# Antibody Fv designs against a YdhG-like domain-containing protein

The target was a YdhG-like domain-containing protein from Bacteroidota.

Target sequence: MEDELSPLDAYFAARPEPERSCLHFLRRLILQLDPAMTEAWKYRMPFYYLHGKMFCYLRHHRQYRQPYIGIMEGRRLSHPLLLAEGRARVRILLVDPHQDLDAGTISSILLEARRFYPN

Starting Fv, numbered sequentially along each chain: VH: QVQLVQSGAEVKKPGSSVKVSCKASGYTFTDYGINWVRQAPGQGLEYLGIILPETGLTNYNEKFKGRVTITADKSTSTAYMELSSLRSEDTAVYYCARKLSPFSFRSEPEDVWGQGTMVTVSS VL: DVVMTQSPLSLPVTLGQPASISCRSSQSPLYSDDLIERYWFQQRPGQSPRRLIYQASKRDSGVPDRFSGSGSGTDFTLKISRVEAEDVGVYYCMQQYRWLITFGQGTKLEIK

Modelled complex:
Amino acid sequence: MEDELSPLDAYFAARPEPERSCLHFLRRLILQLDPAMTEAWKYRMPFYYLHGKMFCYLRHHRQYRQPYIGIMEGRRLSHPLLLAEGRARVRILLVDPHQDLDAGTISSILLEARRFYPN
Amino acid sequence: QVQLVQSGAEVKKPGSSVKVSCKASGYTFTDYGINWVRQAPGQGLEYLGIILPETGLTNYNEKFKGRVTITADKSTSTAYMELSSLRSEDTAVYYCARKLSPFSFRSEPEDVWGQGTMVTVSS
Amino acid sequence: DVVMTQSPLSLPVTLGQPASISCRSSQSPLYSDDLIERYWFQQRPGQSPRRLIYQASKRDSGVPDRFSGSGSGTDFTLKISRVEAEDVGVYYCMQQYRWLITFGQGTKLEIK
């Protein structure tokens, strides 16, 4: 039997371009932040765990029509690109798939958030 | 010019350790990971591990867990690979190679390898 | 553990003729194909390895267009459309899945 796509792989494969390429880039970037980073299908979206705790997730923002990274400890960050939108803890980072991705800025924000997740 | 320059050849006795250096120049050291790969005489390439100099994070091939330690010194743009409890089977050329770091936005960069360091383990 | 198997291990070729090297991964079906990076390296005699192909099919800068790569899943292939004397050496496939890197055992290309 050939393998079926997991719900998580199906999620990434189902997106239209240019969002699909953007999400694949973000997936790789998040997973390479730390060897301990794990990926799971939770709440019908990709979730990322570091040392057993939820670190971030990937989702589509309906109003902006863009992918975003939801950063679980985001309230502990003070970066001008982070939006609350009424969230108490989570902050979101919108990523425009029609522009060149600023991997340096994205990784800088995620690396700062990583510091809240000691071994 | 982008370069990785490794330390010179070493002859070691069984049971000792060796530490090979890999000095980077011509680029921003913290934008890239450093892979370590070895090649025994007449044999293929064997992966040892990686360091991400920006964070100091490492990952090792399970075969070498407990014997290999990879480090980096950001102030000198130098990565190090140390292999302990040497045996004759560890006789090989050891290479460092640059790997795109997830901490920078770049097109796939040119491949860069060190020149290799021969380590001979004999009585 | 992932094992990368190359075929053939020895490849004698007449100058100007095509060459083909295959690589098969033993990877689990649970690996997400989108996270698998597929590479080809060349090592000329006495030299450090040199990357030829990344992302299964993209040539590195300065690599002649007679080199091409293809494949996905567990199988990928390097082809040389017309072998030249400078192509002598050992060719390695490599797969990276997240932090796990595995080389194939190498294919020695020689001129008949």

None of these binders was made or assayed; their structures and binding effects are predictions.

## Heavy F105P

The first design put proline at CDR-H3 position 105, where phenylalanine had rested against target A103. The edit was predicted to be tolerated, and the starting Fv remained the incumbent. Proline found no lasting partner, while light D34 gained a salt bridge to target R27. Either that bridge compensated or the ring had contributed little in this pose.

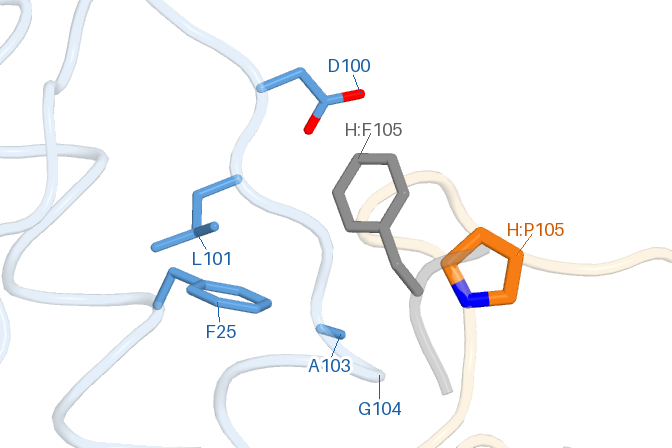
Heavy F105P, with the old side chain in gray, the new one in orange and target F25, D100, L101, A103 and G104 in blue. Throughout, dashed lines are the polar contacts of just the one model drawn; the discussion ignores those that don't recur across predictions.

## Light S32Q

Light S32 in CDR-L1, which hydrogen-bonded to target D9 and R27, became glutamine. This design came out far behind in the prediction. Its placement on the target was too uncertain to assign contacts, but the longer side chain may have overshot the partners that serine reached.

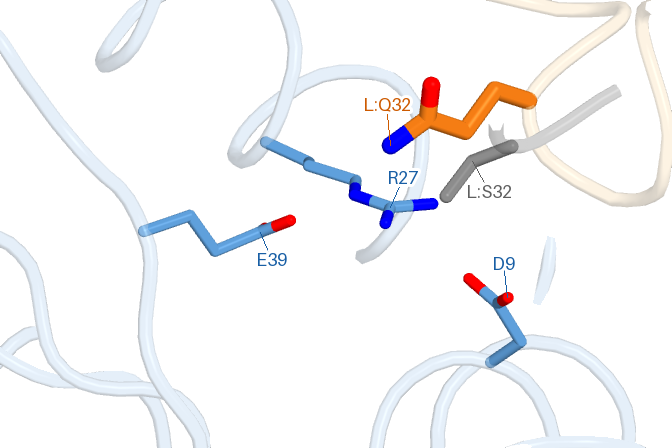
Light S32Q with target D9, R27 and E39.

## Light P29R

Arginine replaced light P29, a CDR-L1 residue that only grazed target D3. The result was a predicted loss. No reliable binding arrangement emerged, so there was no evidence of a salt bridge to that aspartate, and the cause remained unclear.

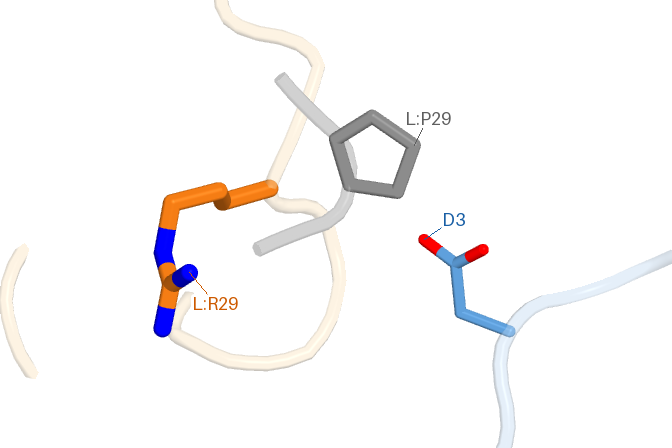
Light P29R laid onto the earlier design's pose, with target D3.

## Heavy T55I

In CDR-H2, heavy T55 made glancing contact with target L111 and was changed to isoleucine. The edit was predicted to diminish binding. The complex could not be modelled with confidence; possibly the loop needed threonine's hydroxyl or smaller size.

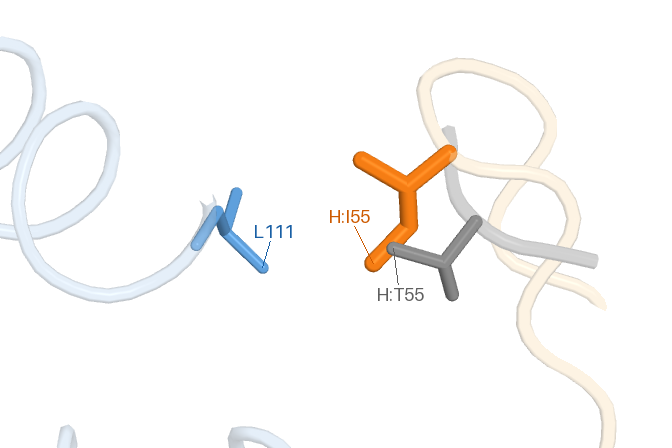
Heavy T55I beside target L111.

## Light L35Q

Light L35 in CDR-L1 lay against target R27 and L31 before its exchange for glutamine. The modelled interface deteriorated sharply. Glutamine's contacts could not be established, but a polar amide was probably a poor match for the target's leucine and the aliphatic stem of its arginine.

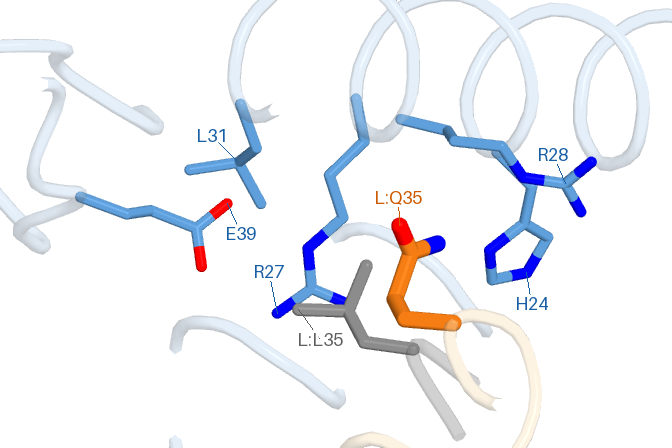
Light L35Q among target H24, R27, R28, L31 and E39.

## Light P29L

This design placed leucine at light position 29, where proline had brushed target D3. Predicted binding was essentially unchanged, and the incumbent stayed. Leucine made no persistent contact, and heavy F105 left target A103. Proline therefore seemed dispensable, suggesting that the earlier loss arose from arginine's charge or length.

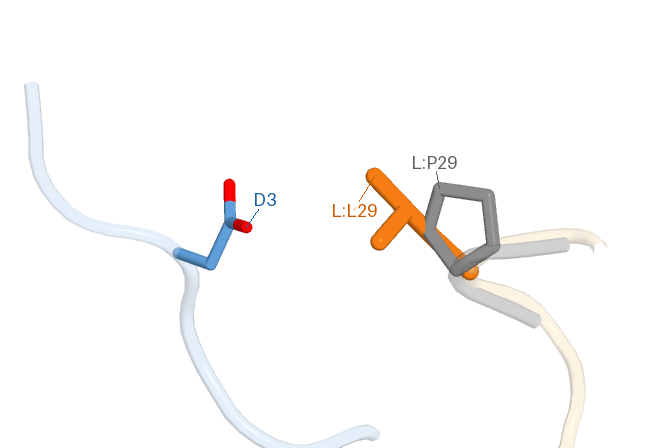
Light P29L with target D3.

## Heavy D31F

Heavy D31 in CDR-H1, which had no regular partner on the target, became phenylalanine. A large predicted gain made this design the incumbent. The ring settled against target G104. Heavy E54 also gained packing with target L111 and heavy P102 with target L29, while heavy F105 moved from target A103 to C22. Replacing a carboxylate with an aromatic ring probably extended the nonpolar interface and helped reseat the neighbouring loops.

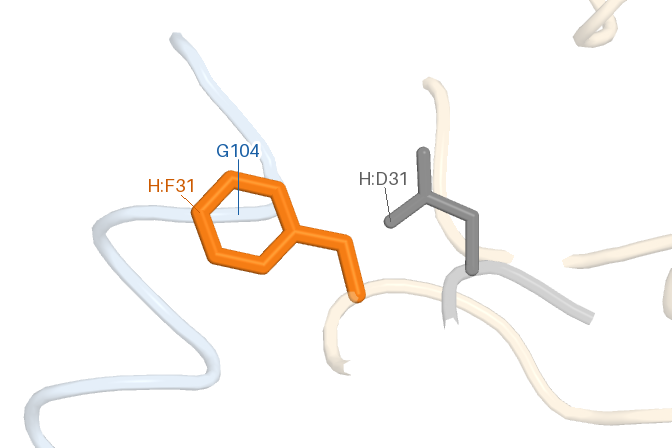
Heavy D31F with target G104.

## Heavy F29S

With heavy D31F carried forward, serine replaced heavy F29, a CDR-H1 residue without sustained target contact. The design came out ahead in the prediction and became the incumbent, carrying both edits. Serine did not engage the target either, but heavy F31 shifted from target G104 to L33 and L111. The benefit was probably indirect, with a smaller residue letting the loop present that ring to a more hydrophobic patch.

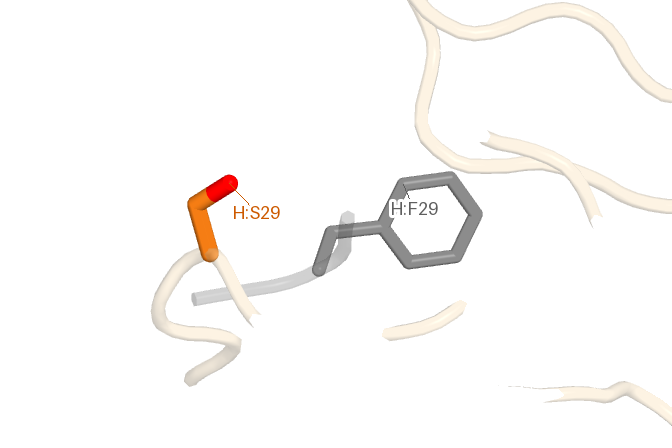
Heavy F29S, with no target residue near enough to be drawn.

## Light D33E

Light D33 in CDR-L1 had no stable contact with the target and was lengthened to glutamate. The prediction put this design about level with the incumbent, so the edit was not kept. Glutamate likewise found no partner, and heavy P102 lost its contact with target L29. Keeping the same charge at an unengaged position probably changed little.

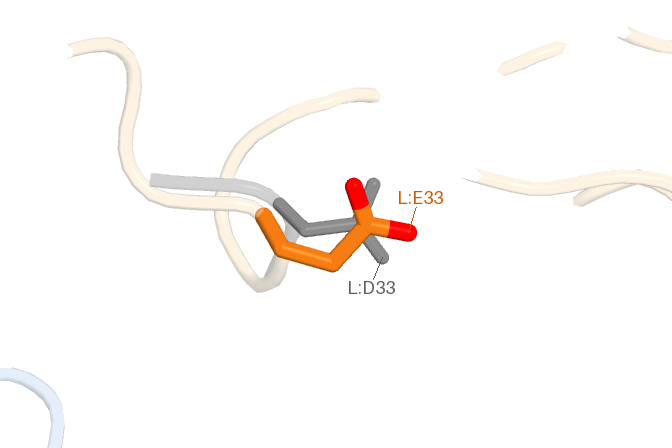
Light D33E, with no target residue within drawing range.

## Heavy N59I

Isoleucine took the place of heavy N59, which skimmed target P35 from CDR-H2. The edit was predicted to be severely damaging. Isoleucine did pack against that proline, and heavy T55 against target L111. However, heavy L57 lost target R114, heavy P102 lost target L29, and light W99 lost target D34. The branched side chain may have gained its contact by displacing more valuable neighbours.

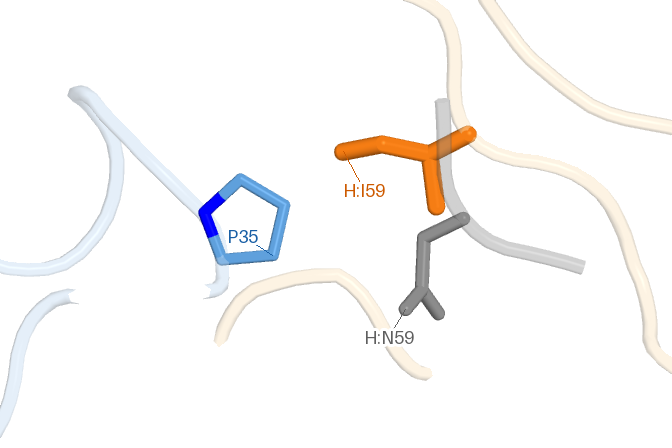
Heavy N59I next to target P35.

## Light D34P

Light D34 in CDR-L1 was changed to proline. The aspartate had both packed against and hydrogen-bonded to target H24, while its backbone bonded to target R28. The design fell behind the incumbent in the prediction. Proline preserved the packing but lost the hydrogen bonds, probably because its ring lacks polar groups and constrains the backbone.

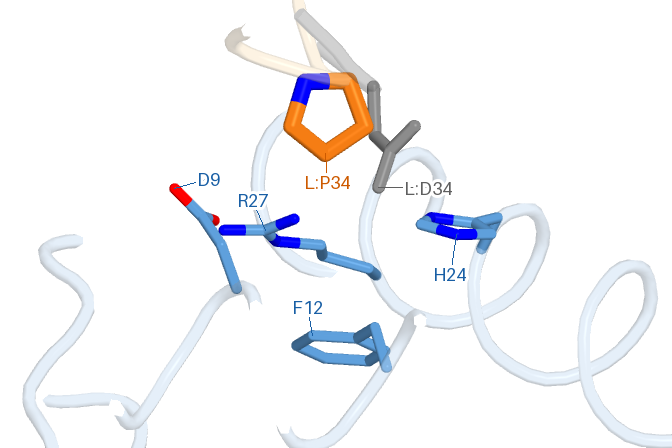
Light D34P with target D9, F12, H24 and R27.

## Heavy L57W

Heavy L57 in CDR-H2, nestled against target D34, P35 and R114, was enlarged to tryptophan. A large predicted loss followed. Of those partners, tryptophan retained only P35, and light W99 also parted from target D34. The indole was probably too bulky for the space leucine had filled.

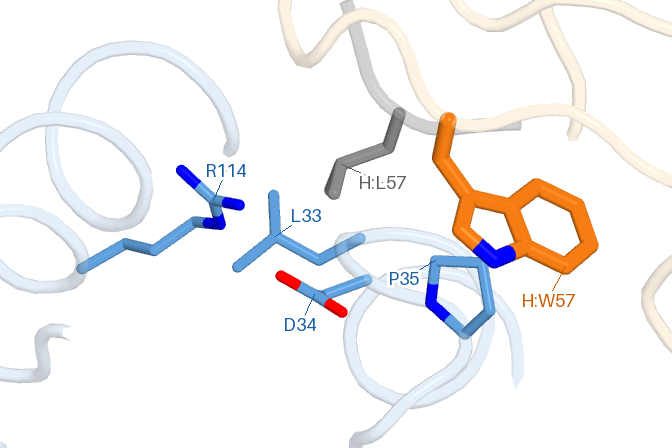
Heavy L57W with target L33, D34, P35 and R114.

## Light Q55W

In CDR-L2, tryptophan replaced light Q55, which had lightly touched target R28. The modelled interface deteriorated. Contact with that arginine stayed marginal, and heavy P102 lost target L29. That contact had also vanished with the tolerated light D33E, so the contacts did not explain this result.

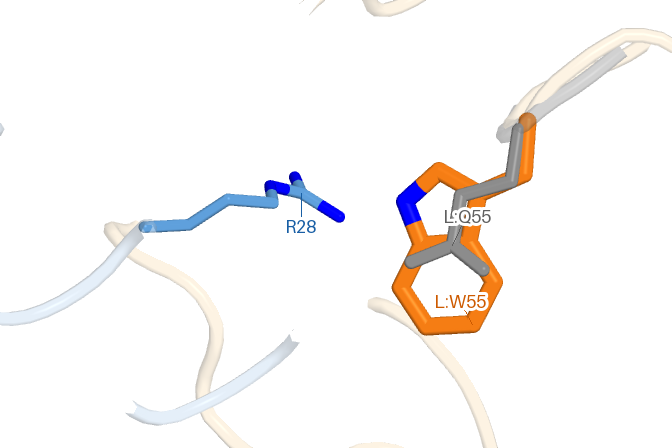
Light Q55W beside target R28.

## Light W99V

Light W99 in CDR-L3 spanned target Q32, D34 and P35 and was reduced to valine. This was predicted to diminish binding greatly. Valine scarcely reached target P35, and heavy F105 lost target S21. Light D34 gained a backbone hydrogen bond to target H24 and light E37 a salt bridge to target R28, but these apparently could not replace the indole's broad packing surface.

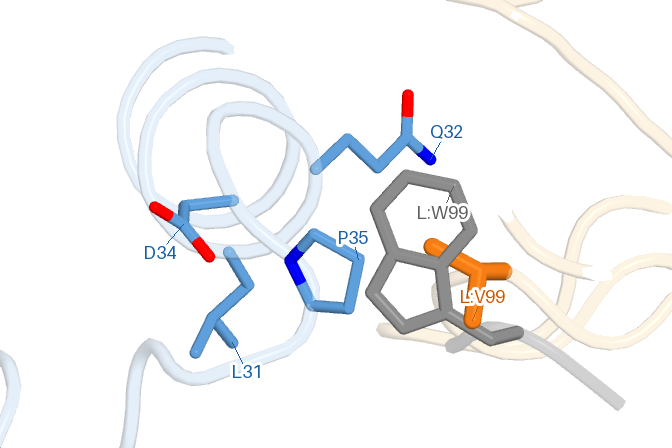
Light W99V with target L31, Q32, D34 and P35.

## The final design: heavy D31F and F29S

The best design combined heavy D31F and F29S. It came out far ahead of the starting Fv in the prediction, with a confidently modelled interface.

Final sequence: VH: QVQLVQSGAEVKKPGSSVKVSCKASGYTSTFYGINWVRQAPGQGLEYLGIILPETGLTNYNEKFKGRVTITADKSTSTAYMELSSLRSEDTAVYYCARKLSPFSFRSEPEDVWGQGTMVTVSS VL: DVVMTQSPLSLPVTLGQPASISCRSSQSPLYSDDLIERYWFQQRPGQSPRRLIYQASKRDSGVPDRFSGSGSGTDFTLKISRVEAEDVGVYYCMQQYRWLITFGQGTKLEIK

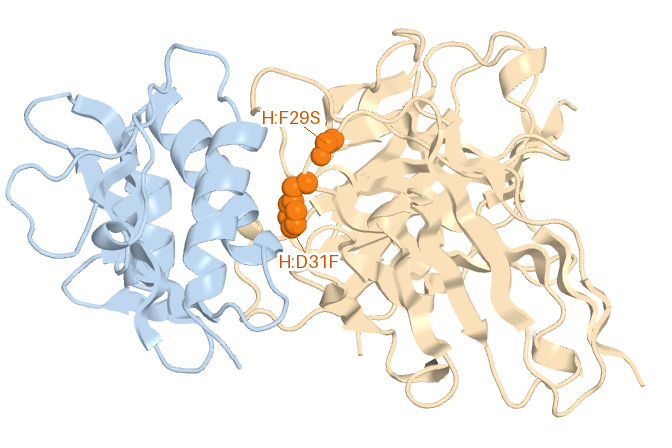
The whole final complex, with the target in pale blue, the binder in pale orange and the heavy D31F and F29S side chains as orange spheres.

## What the target wanted from a binder

On the heavy chain, the predictions favored an aromatic ring at position 31 against the target's helical L33, S107 and L111, apparently helped by a small residue at heavy 29. Heavy L57 suited target D34, P35 and R114. In the final CDR-H3, P102 met target R28, L29 and Q32, F105 met target S21, C22, P97 and L101, and R106 engaged target P97, H98 and D100. Their side-chain requirements remained open, since only heavy F105 was edited, and that was before its contacts shifted.

On the light chain, the predictions favored short hydrogen-bonding residues at 32 and 34, facing target D9 and H24 respectively. They also preferred a hydrophobic leucine at 35 and a broad aromatic at 99. Light E37 and R98, never edited, added hydrogen bonds to target Q32 and the backbone of target M37.

The predictions disfavored extra length at light 32, proline at light 34, polarity at light 35, a small side chain at light 99 and extra bulk at heavy 57. Marginal contacts were also poor guides to opportunity: isoleucine at heavy 55 or 59, arginine at light 29 and tryptophan at light 55 each brought a predicted loss.